The target is the glyoxalase/bleomycin resistance protein/dihydroxybiphenyl dioxygenase from Desulfoluna.

Target sequence: MQIAFVTVGTDDMDASVNFYTEALDFQLSSRLTPSPGVELAFLTDPSGVKVELIKRATDPPVTNAACSVSLTFHVDDIEATHARLLEKGAPGLENPKTLPGGLRLLLAKDPNGVVLGFIEETG

Starting minibinder sequence: GAAERLRELKALKHALSLWLVQAMMIKANDDASPINPAAAARRVLASMERAGAFELVEKYKNDDSKLGREVQEINRVLMQMLQGFIDAGEAASQ

The predicted pose of the binder on its target:
């Protein structure tokens, strides 16, 4: 059994697609409107993890204030990740922190309020 | 034996580090959420208990190696954060 993709709701498909491609290094696989008022975008990160963005005109405004799901990424260079996220205006962007034991952590949010974590393991 | 000790300490350090990341994410999520951070902290404690982490931290409390000291420091910071969320949640619920 394998996760096919994770679905994230959005109020602004253009902003979300641009963020995932430009700030998070996803590739846009396809973007479509399967019916009036429904927009989909499928994106894949360099490791093959897939995200589906969905916008429905009839849905209430997207909020993730009560969302119990976050996305956490392994990164090779947390300072480069931080610089990219800062350049692209990532919401809620924090400075990288070094935790006890040497693990490095960076927190941000996507344009839809989903919490993003970035971890770099150091020896 | 010594090989098993090293494997256990490495696994424990990795698990405690990830629980500490979870604690940091509780803090990051609570500024816009109605969810009580104390409930999230209690779920982390339950996960640590299921994994046998408390027993392993106690087993190696006197391990003077760099890895043993790192394990104890990660656990100390993690427990301070989790208790802090619980204490704040009790105050807010009154």
């Amino acid at each position: 059994m394998q996760i096919a993709f994770v679905t994230v709701g959005t109020d602004d498909m253009d902003a979300s697609v641009n963020f995932y491609t430009e700030a998070l290094d996803f590739q846009l696989s396809s973007r479509l409107t399967p019916s009036p008022g429904v927009e989909l975008a499928f994106l894949t990160d360099p490791s093959g993890v897939k995200v589906e963005l969905i916008k429905r005109a009839t849905d209430p405004p997207v909020t993730n204030a009560a969302c119990s799901v976050s996305l956490t990424f392994h990164v090779d260079d947390i300072e480069a990740t931080h610089a990219r996220l800062l350049e692209k205006g990532a919401p809620g962007l924090e400075n990288p922190k070094t935790l006890p034991g040497g693990l490095r952590l960076l927190l941000a949010k996507d344009p839809n309020g989903v919490v993003l974590g970035f971890i770099e393991e150091t020896g | 034996g010594a090989a098993e000790r090293l494997r256990e300490l490495k696994a424990l350090k990795h698990a405690l580090s990830l629980w500490l990341v979870q604690a940091m994410m509780i803090k990051a999520n609570d500024d816009a959420s109605p969810i009580n951070p104390a409930a999230a902290a209690r779920r982390v404690l339950a996960s640590m208990e299921r994994a046998g982490a408390f027993e392993l931290v106690e087993k190696y409390k006197n391990d003077d190696s760099k890895l043993g000291r790192e394990v104890q420091e990660i656990n100390r910071v993690l427990m301070q954060m989790l208790q802090g969320f619980i204490d704040a949640g009790e105050a807010a619920s009154q």

However plausible they look, all structures and binding effects described here are computed predictions, not measurements.

## Mutant 1

What does H14R+M25Q, in the binder's helix 1, do to the starting design?

Result: The pair is predicted to be beneficial and gives the new working design. The starting binder has no reliable placement on the target. Now R14 forms a salt bridge with target E121, while Q25 hydrogen-bonds to target T72 and rests against V115.

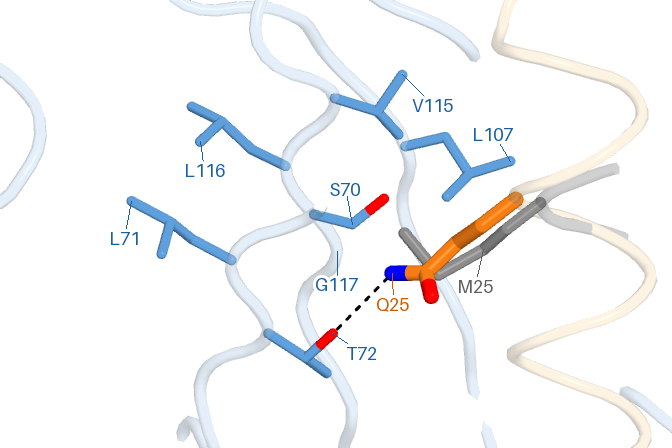
M25Q near target T72 and V115, with the old side chain gray, the new one orange and target residues blue. Throughout, dashed lines are the polar contacts of just the one model drawn; a bond that most other predictions lack is treated as absent in the text.

## Mutant 2

How does the working design respond to Q22R+M24E+K61R?

Result: The combination is predicted to be neutral and is not kept. E24 retains methionine's contact with target L105, adding L99 and a salt bridge to K97. R22 only grazes target C67, S68 and S70, and loop position 61 makes no lasting contact. Binder D31 stops packing against target A66, possibly offsetting the gains.

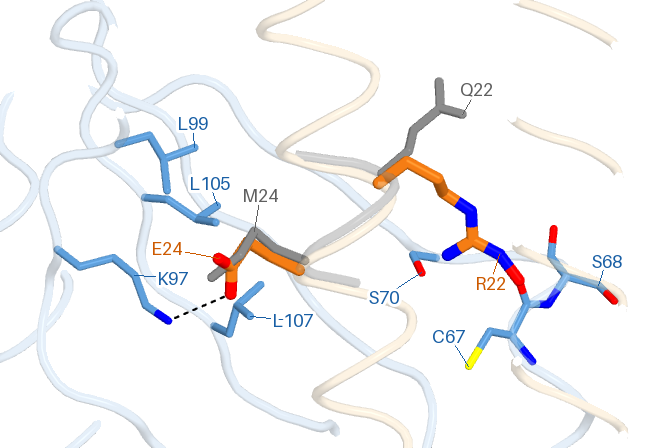
M24E+Q22R with target C67, S70, K97, L99 and L105.

## Mutant 3

What about Q22R alone?

Result: It is predicted to be neutral, so the working design stands. Q22 has no stable partner, and R22 reaches the backbone of target S68, but this hydrogen bond brings no evident advantage.

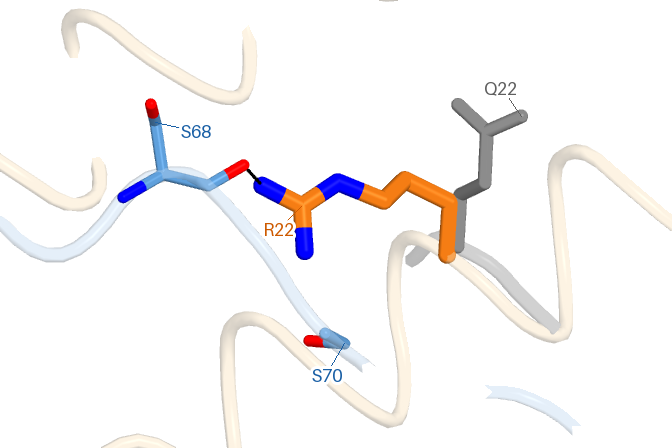
Q22R beside target S68 and S70.

## Mutant 4

What happens with two new leucines in helix 1, K13L+A28L?

Result: They are predicted to be strongly deleterious, leaving no reliable binding mode. K13 normally touches target G101 and hydrogen-bonds to its backbone, a bond that leucine's side chain cannot make. The backbone of A28 bonds to target K109, and extra bulk might obstruct that approach. Either substitution could be responsible.

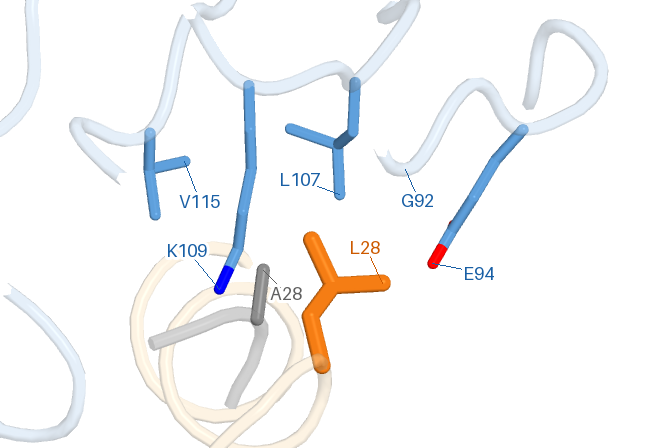
A28L near target L107, K109 and V115.

## Mutant 5

How does trimming a helix 1 side chain with L20A play out?

Result: This single substitution is predicted to be strongly deleterious. L20 lies against target L99 and P100, and with alanine the binder cannot be placed with confidence. A methyl group is probably too short to cover this nonpolar patch.

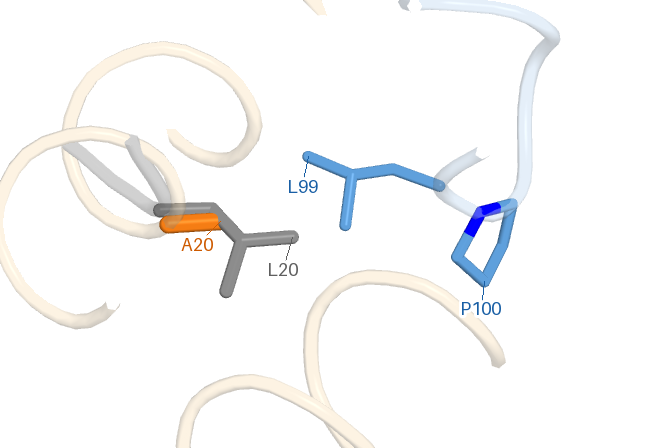
L20A beside target L99 and P100.

## Mutant 6

What follows from S17T+L20D+M24E, all in helix 1?

Result: The trio is predicted to be strongly deleterious, and no convincing complex emerges. S17 only brushes target L103, and M24E is tolerated in mutant 2. Suspicion therefore falls on L20D, which would put a charge against target L99 and P100, though it is not tested alone.

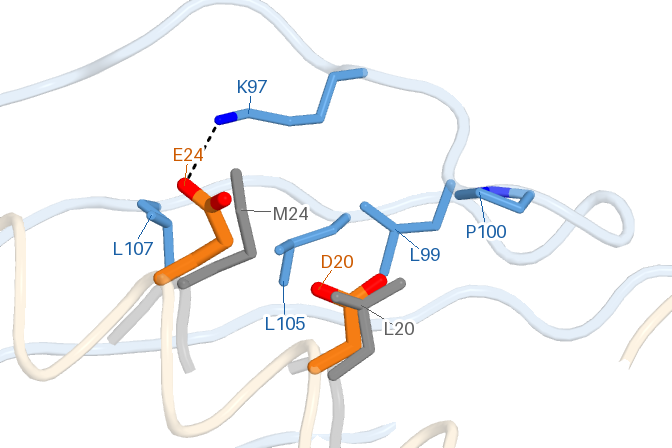
L20D+M24E with target K97, L99, P100 and L105.

## Mutant 7

How does V21K+M24F+I74W fare?

Result: It is predicted to be strongly deleterious, with no dependable docking. In the working design, V21 meets target L105 and I119, M24 meets target L105, and I74 in helix 4 meets target P100 and G101. Burying a lysine or crowding these sites with aromatic rings could each spoil the fit.

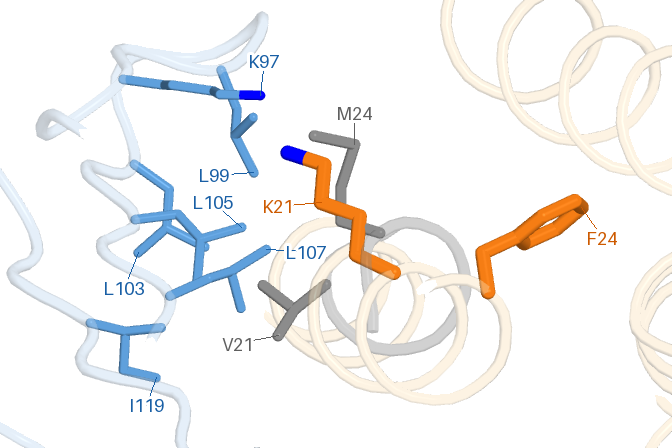
V21K+M24F laid onto the working design's pose, near target L99, L105 and I119.

## Mutant 8

What if Q25M restores the original methionine?

Result: The reversal is predicted to be deleterious, so Q25 stays. Methionine nestles against target L107, V115 and G117 but gives up the hydrogen bond to T72. Binder P34 gains target A65, while binder V21, A28 and D31 lose contacts with target L105, K109 and A66, respectively. Glutamine's directional bond may help align the whole helix.

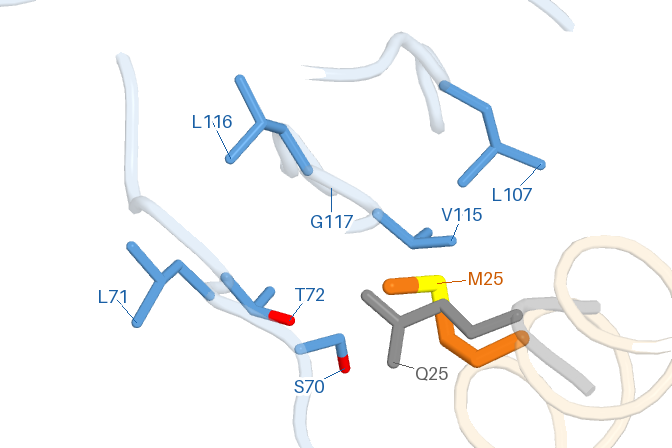
Q25M among target T72, L107, V115 and G117.

## Mutant 9

Where does L18V+D31W+E70L lead?

Result: The set is predicted to be strongly deleterious, and the binder's placement becomes uncertain. Beforehand, L18 skims target I119, E70 leans on target G101, and loop residue D31 touches target A66 and bonds to its backbone. Tryptophan may not fit that loop contact, but the effects cannot be separated.

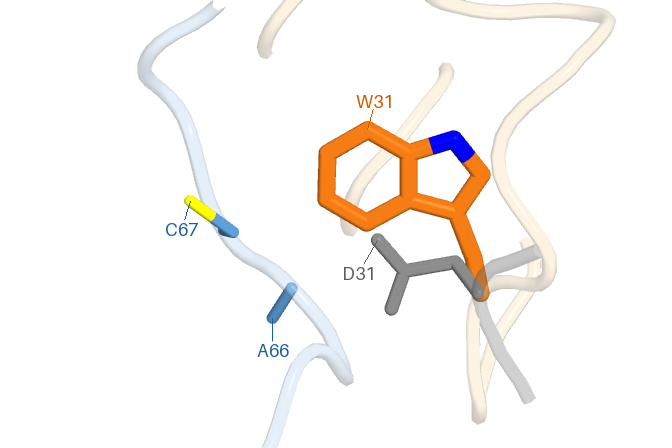
D31W laid onto the working design's pose, beside target A66 and C67.

## Mutant 10

What is the effect of K13L+V21I+E73K?

Result: This mutant is predicted to be strongly deleterious and has no trustworthy pose. It alters the binder's contacts with target G101 (from K13), L105 and I119 (from V21), and P100 (from E73). K13L also appears in mutant 4, which suggests that the lysine matters without proving it.

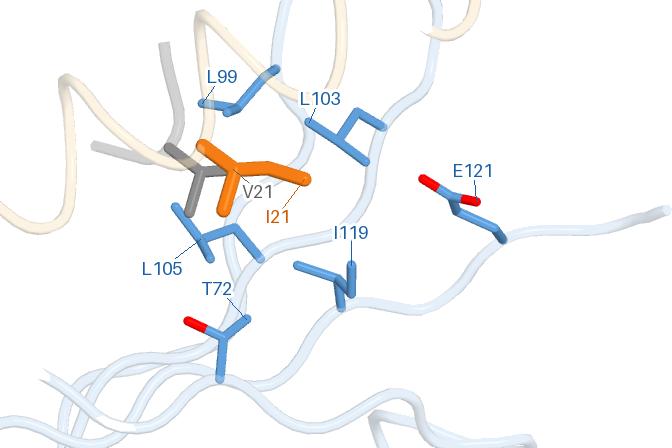
V21I near target L103, L105 and I119.

## Mutant 11

How does L20V+D31N+N36L compare with the working design?

Result: It is predicted to be deleterious. V20 hardly reaches target L99 and loses P100, again suggesting that position 20 needs length. N31 still touches target A66 but loses the backbone bond, and position 36 remains marginal. New bonds from binder N29 and D30 to target A66 and K109 apparently do not compensate.

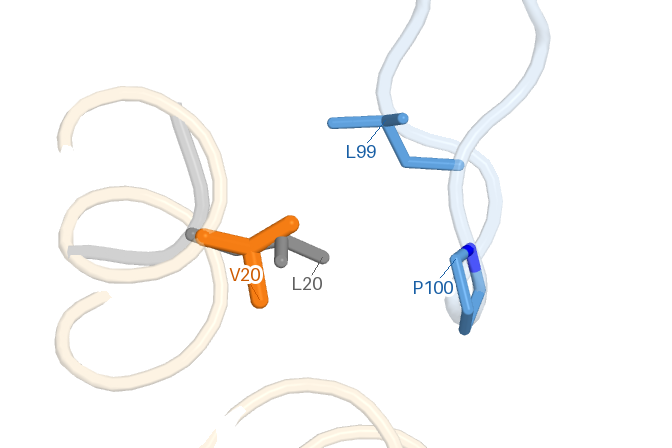
L20V beside target L99 and P100.

## Mutant 12

What does a larger side chain, L20W, do?

Result: The substitution is predicted to be deleterious, and L20 remains. Tryptophan spreads over target K97, L99, L103 and L105 but leaves P100. Binder Q25, I74 and V77 also lose packing against target V115, G101 and P100, respectively. The ring may gain its own contacts by displacing other parts of the binder.

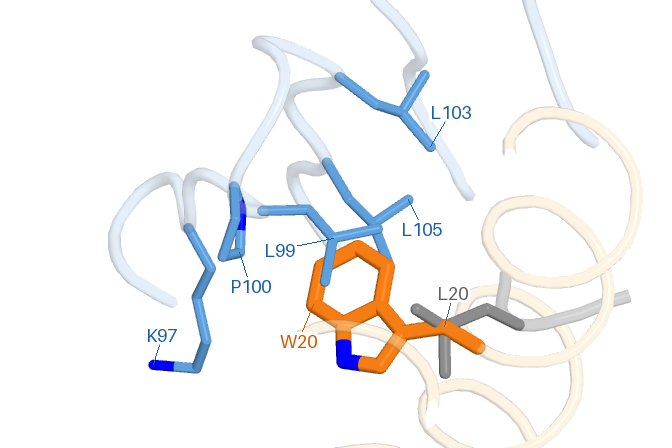
L20W among target K97, L99, P100, L103 and L105.

## Mutant 13

What comes of R14N+E73F+I74Q?

Result: Together they are predicted to be deleterious. F73 and Q74 preserve helix 4's packing, and Q74 adds a bond to the backbone of target P100. However, N14 loses the salt bridge to target E121, and binder L20, Q25 and D31 each lose packing, although S17 gains some. The missing charge pair is one plausible cause.

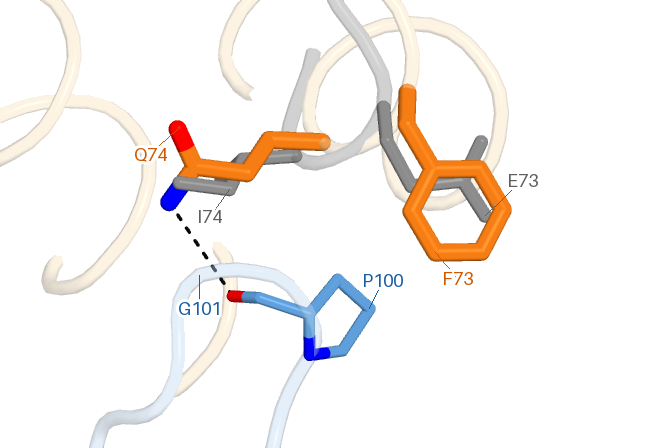
E73F+I74Q beside target P100 and G101.

## Mutant 14

How does Q22R+M24E+L45A turn out?

Result: It is predicted to be beneficial and becomes the working design. Unlike glutamine, R22 hydrogen-bonds to target S70 and the backbone of C67. E24 lies along target K97, L99 and L105, pairing its charge with K97. Position 45 in helix 2 has no stable target contact before or after. Mutant 2 has K61R in place of L45A, so the difference may be indirect, and the contacts do not establish its cause.

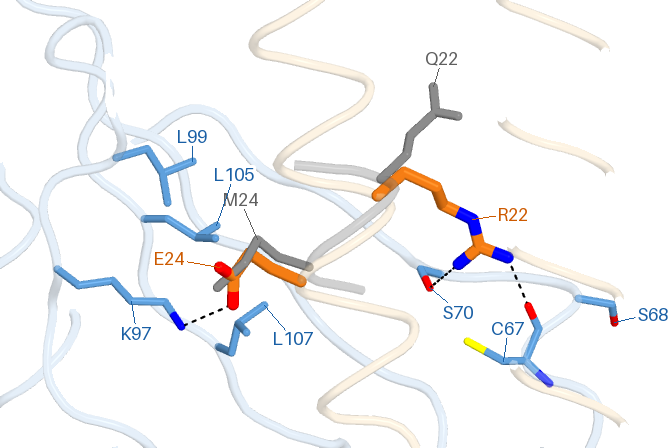
M24E+Q22R with target C67, S70, K97, L99 and L105.

## Mutant 15

What happens when P37K replaces a proline in helix 2?

Result: The change is predicted to be strongly beneficial and joins the working design. P37 has no lasting contact, and K37 merely brushes target C67. In the adjacent binder loop, however, D30 gains packing and a salt bridge with target K109, and D31 bonds to the backbone of target N64. Removing proline's backbone constraint may let this loop settle against the target.

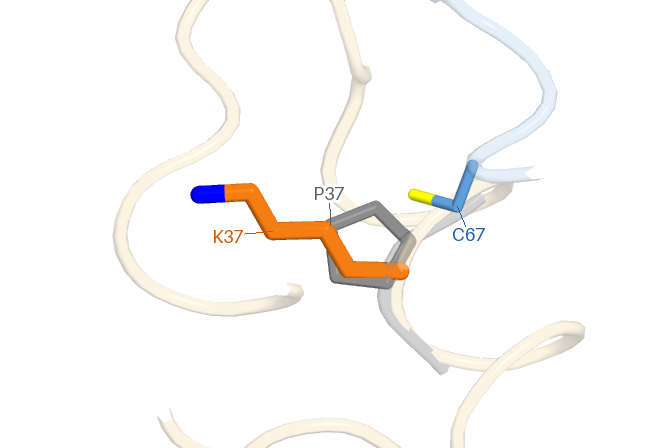
P37K near target C67.

## Mutant 16

How does the working design take E24M+Q25N+I74V?

Result: The combination is predicted to be deleterious. M24 loses the salt bridge to target K97, the shorter N25 bonds to target S70 instead of T72, and V74 no longer reaches target G101. Binder R22 loses both its hydrogen bonds, perhaps partly through competition with N25. New bonds from binder N36 and R43 to the target backbone seem insufficient to compensate.

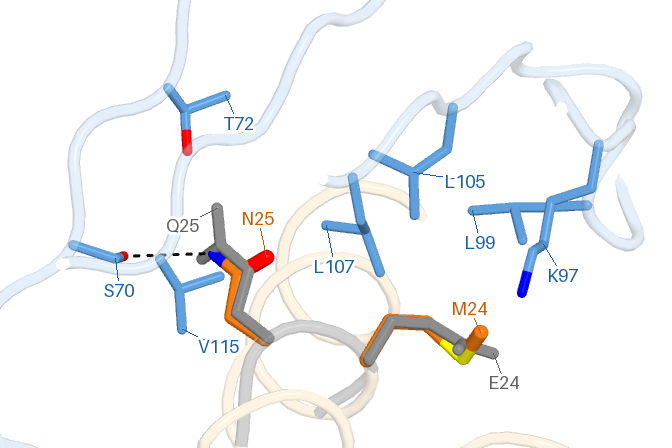
E24M+Q25N with target S70, T72, K97, L105 and V115.

## Mutant 17

What does N29Y+E73D+I74V bring?

Result: It is predicted to be deleterious. Loop residue Y29 trades asparagine's bond to the backbone of target N64 for bonds to S70 and the backbones of V69 and V115. Despite other gains nearby, binder D30 loses packing with target K109, and binder D31 lets go of target N64. Position 73 stays marginal, while V74 again loses target G101. Either loop rearrangement or the smaller valine could be the cost.

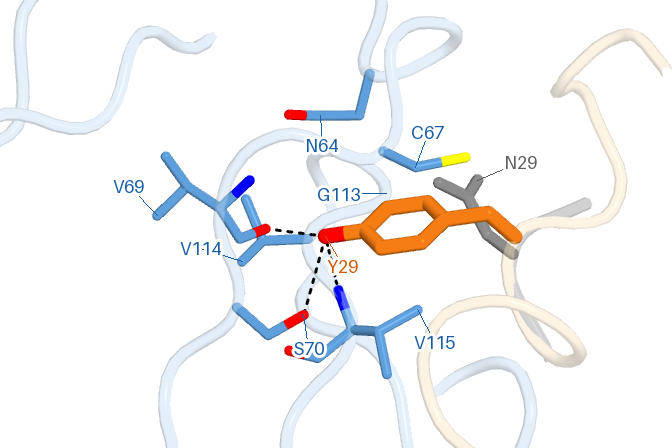
N29Y among target N64, C67, V69, S70 and V115.

## Mutant 18

What about adding a charge to helix 1 with L18E?

Result: It is predicted to be neutral and is not adopted. L18 only skims target I119, and E18 has no stable target partner. The salt bridge from binder R14 to target E121 also disappears, suggesting that it is dispensable at this stage.

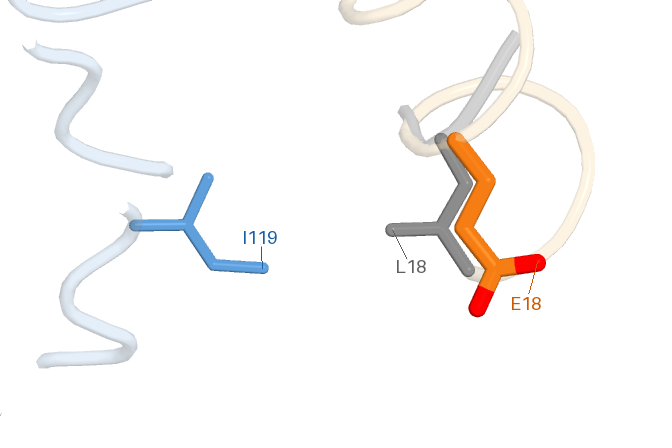
L18E near target I119.

## What the predictions favor

The best design overall is mutant 15, carrying H14R+Q22R+M24E+M25Q+P37K+L45A. It is predicted to be far better than the start and has a confidently modelled interface.

Final sequence: GAAERLRELKALKRALSLWLVRAEQIKANDDASPINKAAAARRVAASMERAGAFELVEKYKNDDSKLGREVQEINRVLMQMLQGFIDAGEAASQ

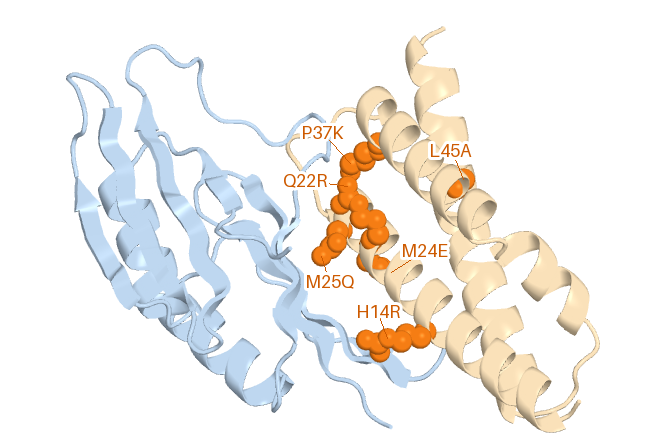
The final complex, with the target pale blue, the binder pale orange and side chains that differ from the start as orange spheres.

The predictions favor a helix 1 with closely fitted nonpolar side chains: L20 against target L99 and P100, and V21 against target L105. Leucine outperforms both alanine and tryptophan at position 20. Polar residues surround this patch, most clearly Q25, which bonds to target T72 and outperforms methionine. R22, reaching target C67 and S70, and E24, pairing with target K97, show a benefit only in combination with L45A. The salt bridge from R14 to target E121 appears optional in the final design.

On one flank, the models favor keeping binder K13, I74 and V77 against the target's P100 and G101 loop, though none is tested alone. On the other, they favor lysine over proline at 37, with small polar residues at 29 to 31 engaging target T63, N64 and K109. They argue against resizing L20 and, less certainly, against charges at 20 or 21, valine at 74, and aromatic rings at 29 or 31. Extra local contacts are no sure gain when they cost contacts elsewhere.